# Substitutions in a nanobody designed against CysO-cysteine peptidase

Target, CysO-cysteine peptidase from Planctomycetia: MGTPSYRPEGFAAPLEIPADVVEAMVAHCQREAPLECCGLLGGEPPRVSSFHPLRNAAASPTRYDADPRDLIAAVVDLRRRGAEILAIYHSHPRWAAVPSATDLRENHYGAVPRIIVSLLTEPPDVRVWRLEPESYEELAWSVVQPAGTALHDPHRAE

Starting binder, a 119-residue nanobody (VHH): QVQLVESGGGLVQAGGSLRLSCAASGITFSNSVMGWYRQAPGKERELVAGINLGNDRKYYADSVKGRFTISRDNAKNTVYLQMNSLKPEDTAVYYCAAFLIGYRPKEYWGQGTQVTVSS

Structure prediction before any mutation:
């Protein structure tokens, strides 16, 4: 049995994340440390093609609340591209890349895969999960060659 | 399917108040962001207030901070915009919009309600 495919509202195959997107996501999380950061990855399943960092309105090292203005901007951009939300990411600046009880309790995004970037180690640990109300399952993913497309992130200079 | 119906617009004197309502159906609150936009003649539509229905985080444009309040009533499936200390420059068509955060992001718009603030 290989890597399980995620199902109810998601993809049959593991996420494919371009190396430059992984780098951008990790860099965003590192810039925001010791606060948690969050964002969205978009694309056409199973391939991620866009990176949408969101401001953490909670301004907290142990939880995140995505800013509503940033969420709206991401939804509008993804719709204009004809793309889907493939994953939601957040960071654990001081915790392993494993879902916490808070992550399970406060998951408002259904079955969309959750990426957790742990800064507990160097290099950072990146793991992908399906969250259920009282359980979680790790999902396979892979790093692929960069898409060759410039990442468009209006908040990257901040 | 998703429907958004605005109400509460009208004519009001400067300094007065109005409360706009957006009755929503077919929305899953835990994965939605809702916003109030306005558009005056000859101007671009602007987001004036937003609310993340999953965690209750709110956004206000600088031009309305301290005067407008966005809120929700889950039992009535309704989002509100309380507009106080209204100014003539608040005159616009106000739109409710919903942005669904799922595998296939969606946006839905109401038909708009006119707010006119007389001097």
């Amino acid at each position: 049995m290989g890597t399980p495919s995620y199902r109810p509202e998601g993809f049959a195959a593991p996420l494919e994340i371009p190396a430059d997107v992984v780098e951008a996501m990790v860099a965003h999380c590192q810039r925001e440390a010791p606060l948690e950061c969050c964002g969205l990855l978009g694309g056409e399943p199973p391939r991620v093609s866009s990176f949408h960092p969101l401001r953490n309105a909670a301004a907290s090292p142990t939880r995140y609340d995505a800013d509503p203005r940033d969420l709206i901007a991401a939804v509008v951009d993804l719709r204009r591209r004809g793309a889907e939300i493939l994953a939601i990411y957040h960071s654990h600046p001081r915790w392993a890349a494993v879902p916490s009880a808070t992550d399970l309790r406060e998951n408002h995004y259904g079955a969309v895969p959750r990426i957790i970037v742990s800064l507990l180690t160097e290099p950072p640990d990146v793991r992908v999960w399906r969250l259920e109300p009282e359980s979680y399952e790790e999902l396979a993913w892979s790093v692929v060659q960069p898409a060759g497309t410039a990442l468009h992130d209006p908040h990257r200079a901040e | 399917q998703v429907q958004l119906v605005e109400s509460g617009g009208g004519l009001v004197q400067a300094g007065g108040s109005l409360r706009l309502s957006c009755a929503a159906s077919g929305i899953t609150f835990s994965n939605s962001v809702m916003g109030w936009y306005r558009q005056a003649p000859g101007k671009e539509r602007e987001l004036v207030a937003g609310i993340n229905l999953g965690n209750d985080r709110k956004y206000y444009a600088d031009s309305v901070k301290g005067r407008f309040t966005i809120s929700r009533d889950n039992a009535k499936n309704t989002v509100y915009l309380q507009m106080n200390s209204l100014k003539p420059e608040d005159t616009a068509v106000y739109y409710c919009a919903a942005f669904l955060i799922g595998y296939r992001p969606k946006e839905y718009w109401g038909q708009g309600t006119q707010v006119t603030v007389s001097s």

The site centred on a target helix bearing hydrophobic Pro68, Leu71, Ile72, Val75 and Val76, flanked by Arg69 and Arg79. The binder's CDR2 met target loop residues Asp65 and His108, while its CDR3 reached the target strand at Glu84 and Ile85. Numbering is sequential along each chain and follows no antibody scheme. Nothing was measured; all structures and effects on binding were predicted by a model.

## 1. G50N + N55D + F99H + R104P

The set G50N + N55D + F99H + R104P was predicted to underperform the starting design by a wide margin. Originally, binder Phe99 lay against target Ile72, Val75 and Val76, binder Asn55 touched target Asp65, and binder Arg104 paired with target Glu84. The variant could not be placed reliably, so lost hydrophobic packing and poorer charge matching were only possible causes.

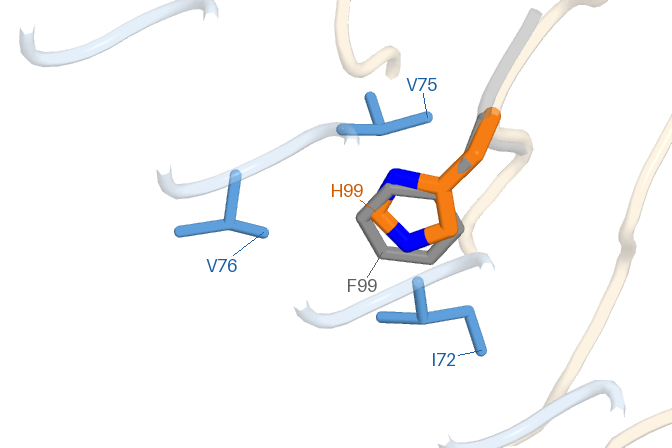
F99H laid onto the earlier pose beside target Ile72, Val75 and Val76, with the old side chain gray, the new one orange and target residues blue. In every panel, a dashed line is a polar contact in that particular model; the description keeps to bonds found in a majority of the models.

## 2. R57Y + E107R

Incorporating R57Y + E107R was predicted to reduce affinity sharply. Binder Arg57 and Glu107 had formed salt bridges with target Asp65 and Arg79, respectively. No dependable pose emerged, plausibly because tyrosine removed one complementary charge and arginine reversed the other.

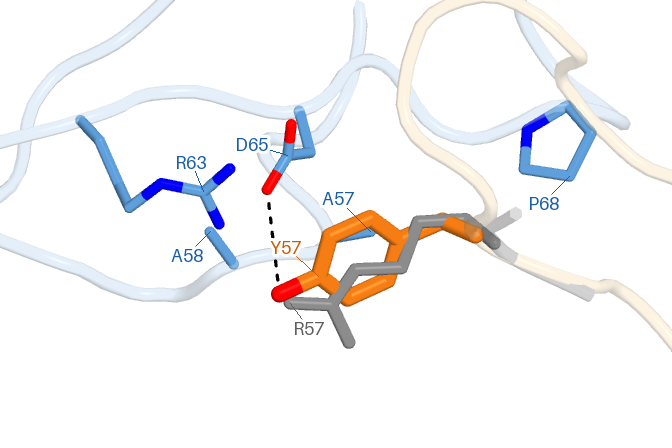
R57Y with target Ala57, Arg63, Asp65 and Pro68.

## 3. G54Q + P105L

According to the prediction, the G54Q + P105L variant bound far worse than the running best. Binder Gly54 had made a backbone hydrogen bond to target His108, and binder Pro105 had nestled among target Val75, Leu78, Arg79 and Ile85. Replacing glycine and proline may have reshaped the loops, but the variant's placement was too uncertain to tell.

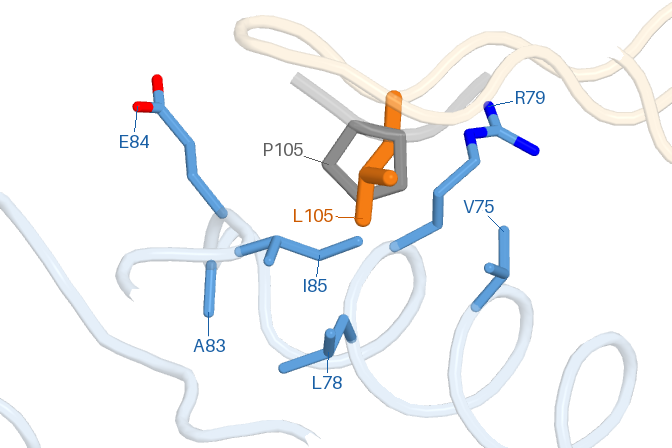
P105L with target Val75, Leu78, Arg79 and Ile85.

## 4. K106E

Against the target, K106E made for a better predicted binder and became the running best. Both lysine and glutamate only grazed target Val75 and Arg79, so direct contacts did not explain the gain. A negative charge may simply have suited the surroundings of that arginine. Elsewhere, binder Asn55 stopped packing against target Asp65, although a hydrogen bond linked them.

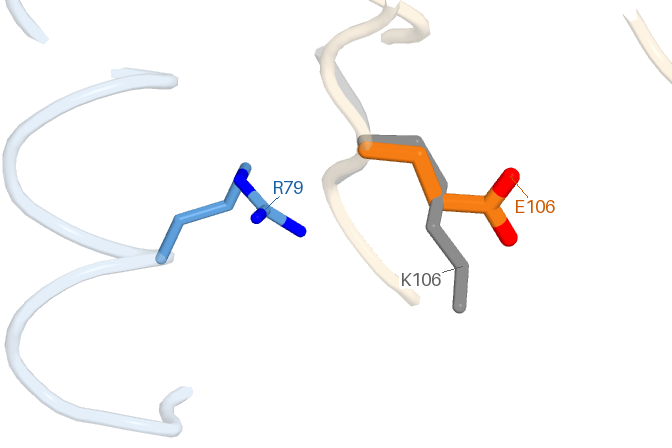
K106E with target Arg79.

## 5. V33I + G50I + F99H + Y103N

The set V33I + G50I + F99H + Y103N underperformed the running best in the model. Binder Ile50 gained packing against target Pro68 and Ile72, but binder Ile33 lost target Pro68, and binder His99 lost target Val75 and Val76. Binder Asn103 lacked the tyrosine's backbone hydrogen bond to target Ile85 and its contact, in the preceding pose, with target Ser5, Tyr6 and Arg7. Any of these losses could have contributed.

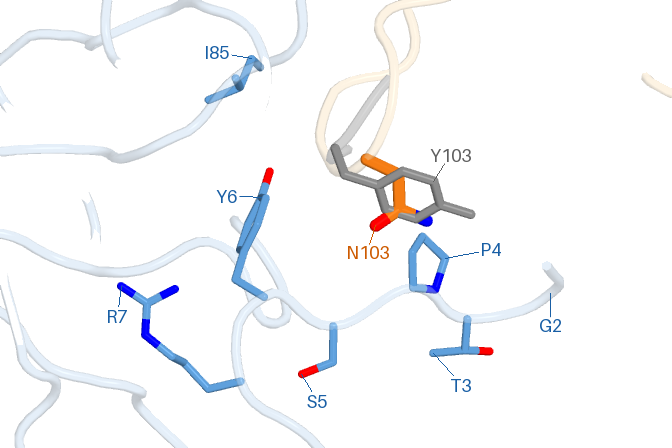
Y103N with target Ser5, Tyr6, Arg7 and Ile85.

## 6. I51V

Incorporating I51V left predicted affinity about the same, and it was not retained. Binder Ile51 had only brushed target Pro68, and valine made no lasting contact, consistent with a minor role in the interface.

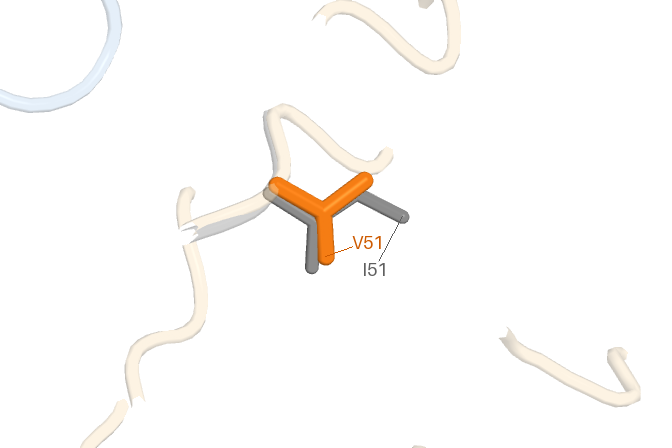
I51V, with no target residue close enough to be drawn.

## 7. N31S + N55H

According to the prediction, the N31S + N55H variant bound about as well as the running best, which stayed in place. Binder position 31, in CDR1, remained peripheral. Binder His55 rested against target Asp65 and His108 without the asparagine's hydrogen bond to the aspartate. A new bond from binder Asn52 to the backbone of target Ala66 may have compensated.

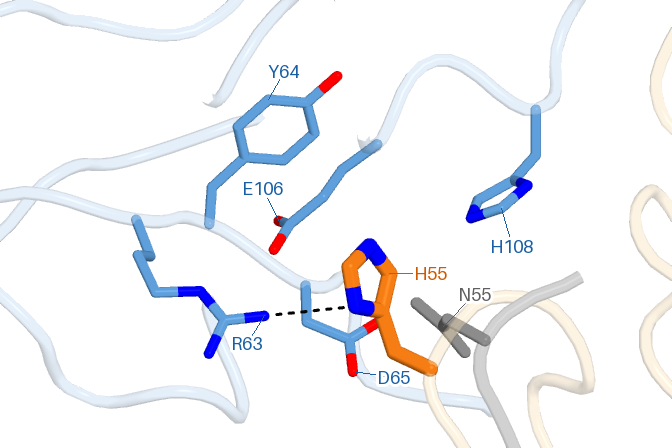
N55H with target Arg63, Asp65, Glu106 and His108.

## 8. N55L + F99W

Against the target, N55L + F99W made for a worse predicted binder. Binder Leu55 replaced a hydrogen bond with nonpolar bulk among target Asp65, Glu106 and His108, probably a poor chemical match. Binder Trp99 reached the same helix residues as phenylalanine, while binder Val33 and Pro105 lost target Pro68 and Leu78, respectively. The larger ring may have shifted the fit, but neither substitution was tested alone.

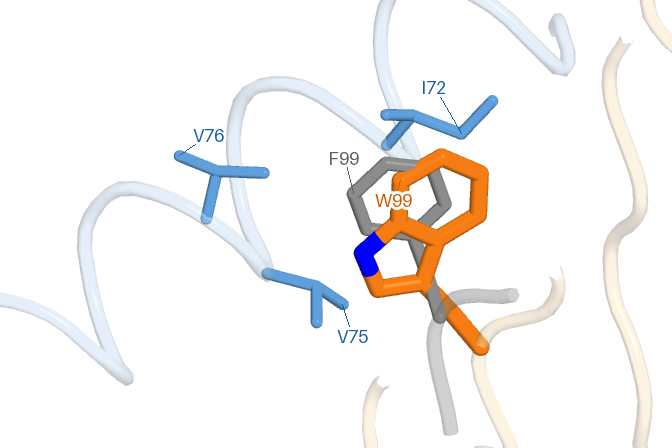
F99W with target Ile72, Val75 and Val76.

## 9. V33P + Y59K + F99T + Y103W

The set V33P + Y59K + F99T + Y103W fell far below the running best in predicted binding, and its pose was unresolved. Binder Val33, Tyr59 and Phe99 had all covered the target helix, with the tyrosine hydrogen-bonded to target Arg69. Disrupting that cover and bringing lysine near the arginine were plausible liabilities; the effect of binder Trp103 could not be separated.

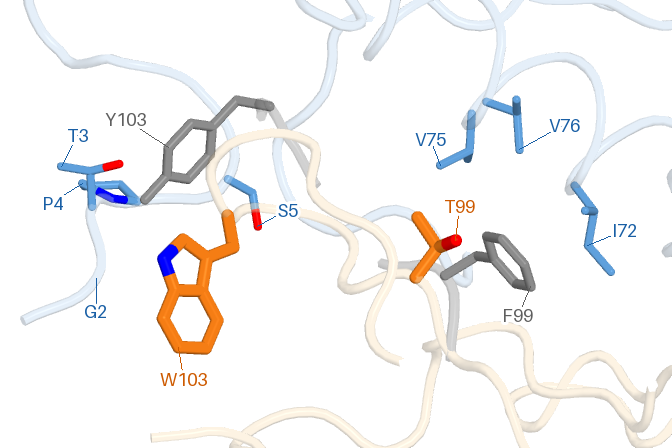
Y103W + F99T laid onto the earlier pose, with target Gly2 to Ser5, Ile72, Val75 and Val76.

## 10. G54T

Incorporating G54T did not appreciably alter computed affinity, and it was not kept. Binder Thr54 exchanged a backbone hydrogen bond to target His108 for packing against target His108 and Tyr109. Glycine therefore appeared dispensable here.

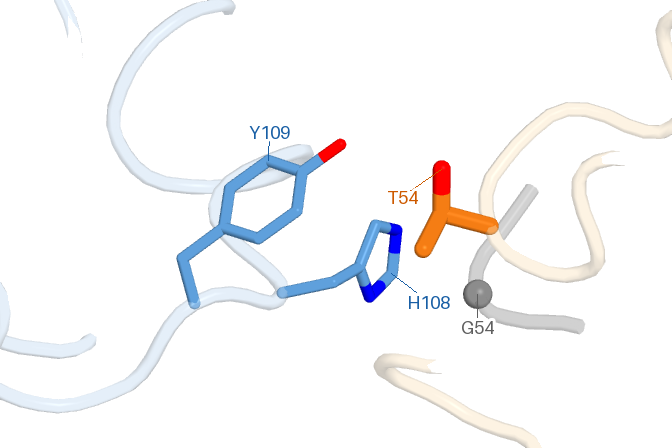
G54T with target His108 and Tyr109.

## 11. N55D + F99V

According to the prediction, the N55D + F99V variant bound far worse than the running best, with no trustworthy pose. Binder Asp55 may have repelled target Asp65, the asparagine's hydrogen-bond partner. Binder Val99 may also have been too short to span target Ile72, Val75 and Val76.

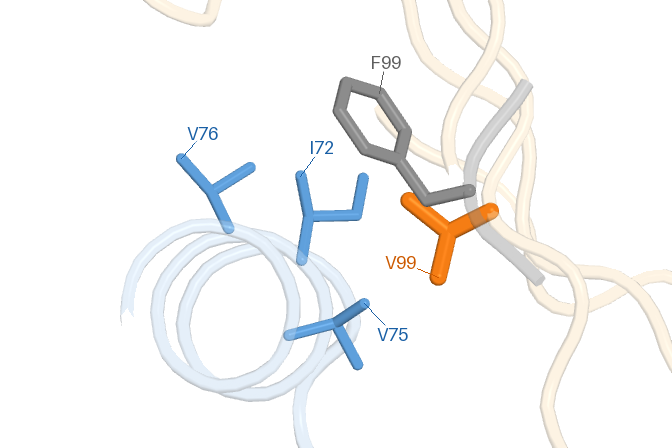
F99V with target Ile72, Val75 and Val76.

## 12. N55S + R104K

Against the target, N55S + R104K made for a better predicted binder, and both substitutions joined K106E in the running best. Binder Ser55 kept the hydrogen bond to target Asp65 with a smaller side chain that no longer leaned on target His108. Binder Lys104 lay against target Glu84, whereas the arginine had held no stable contact in the preceding design. Either change could have supplied the gain.

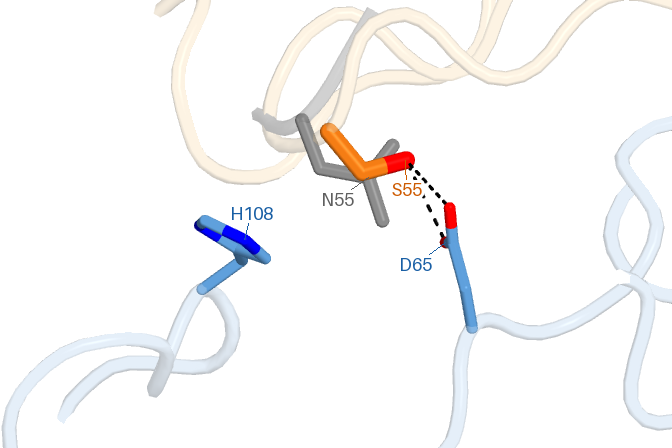
N55S with target Asp65 and His108.

## 13. N52R + Y59A + Y103R + P105T

The set N52R + Y59A + Y103R + P105T was predicted to underperform the running best. Binder Arg52 gained a salt bridge to target Asp65, but binder Ala59 lost the tyrosine's hydrogen bond to target Arg69. Binder Arg103 left target Val112 and Pro113 for Gly10 and Phe11, and binder Thr105 covered less of the helix than proline. These losses apparently outweighed the new polar contacts.

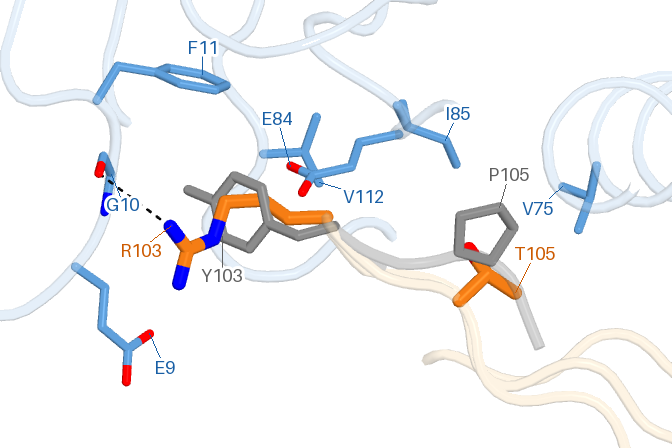
Y103R + P105T with target Gly10, Phe11, Val75, Ile85 and Val112.

## 14. S32Y + K58T + I101V + Y103I

Incorporating S32Y + K58T + I101V + Y103I left predicted affinity essentially unchanged, so the running best stood. Binder Val101 kept target Leu71 and Tyr109 while trading Ile85 for Leu40. Binder Ile103 preserved the backbone bond to target Ile85 and packing against Val112, but lost the hydrogen bond to target Ala111. Binder positions 32 and 58 made little or no contact before or after.

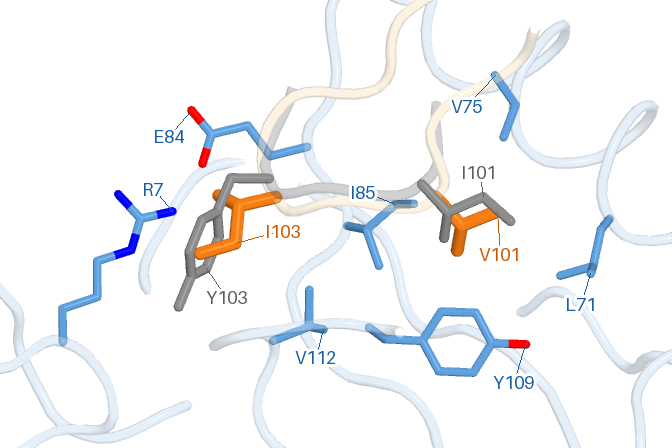
Y103I + I101V with target Leu71, Glu84, Ile85, Tyr109 and Val112.

## 15. S32Y + D56G + I101V + Y103I

According to the prediction, the S32Y + D56G + I101V + Y103I variant bound better than the running best and replaced it. Binder Val101 again met target Leu71 and Tyr109, and binder Ile103 held target Ile85 and Val112. Binder positions 32 and 56 had no persistent contact before or after, so contacts did not explain the gain. Comparison with step 14 pointed to introducing binder Gly56, keeping Lys58, or both, perhaps through loop conformation or charge.

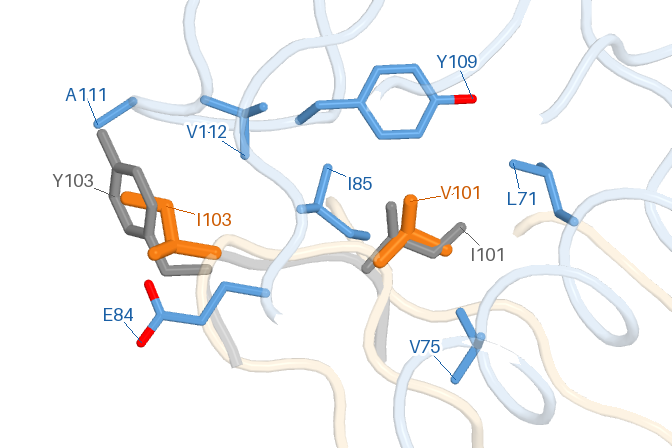
Y103I + I101V with target Leu71, Ile85, Tyr109, Ala111 and Val112.

## The resulting design

The best design overall carried S32Y + N55S + D56G + I101V + Y103I + R104K + K106E. It was predicted to bind far better than the starting design, and its interface was modelled with confidence.

Final sequence: QVQLVESGGGLVQAGGSLRLSCAASGITFSNYVMGWYRQAPGKERELVAGINLGSGRKYYADSVKGRFTISRDNAKNTVYLQMNSLKPEDTAVYYCAAFLVGIKPEEYWGQGTQVTVSS

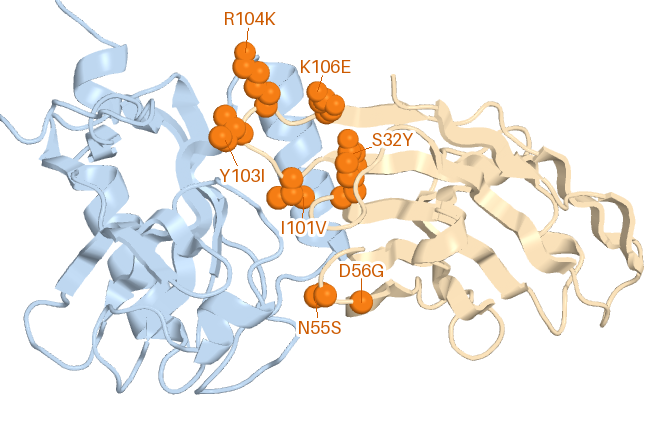
The whole final complex, with the target pale blue, the binder pale orange and side chains that differ from the start as orange spheres.

## What the target wanted from a binder

The predictions favored hydrophobic cover over the target helix, supplied by binder Val33, Leu47, Tyr59, Phe99 and Pro105, with valine or isoleucine at 101. Binder position 103 accepted tyrosine or isoleucine, each able to reach target Val112 while pairing its backbone with target Ile85.

Around that core, the model favored complementary polar groups: binder Arg57, Lys104 and Glu107 opposite target Asp65, Glu84 and Arg79, respectively. A small, neutral hydrogen-bonding side chain suited binder position 55. Glutamate was preferred to lysine at binder position 106, the only gain traced to a single substitution.

The predictions disfavored designs that replaced binder Phe99, Pro105 or Tyr59, put aspartate at 55, or removed the salt bridges at 57 and 107. Those changes always came in combinations, so they are best treated as risks to avoid whose individual costs remain unknown.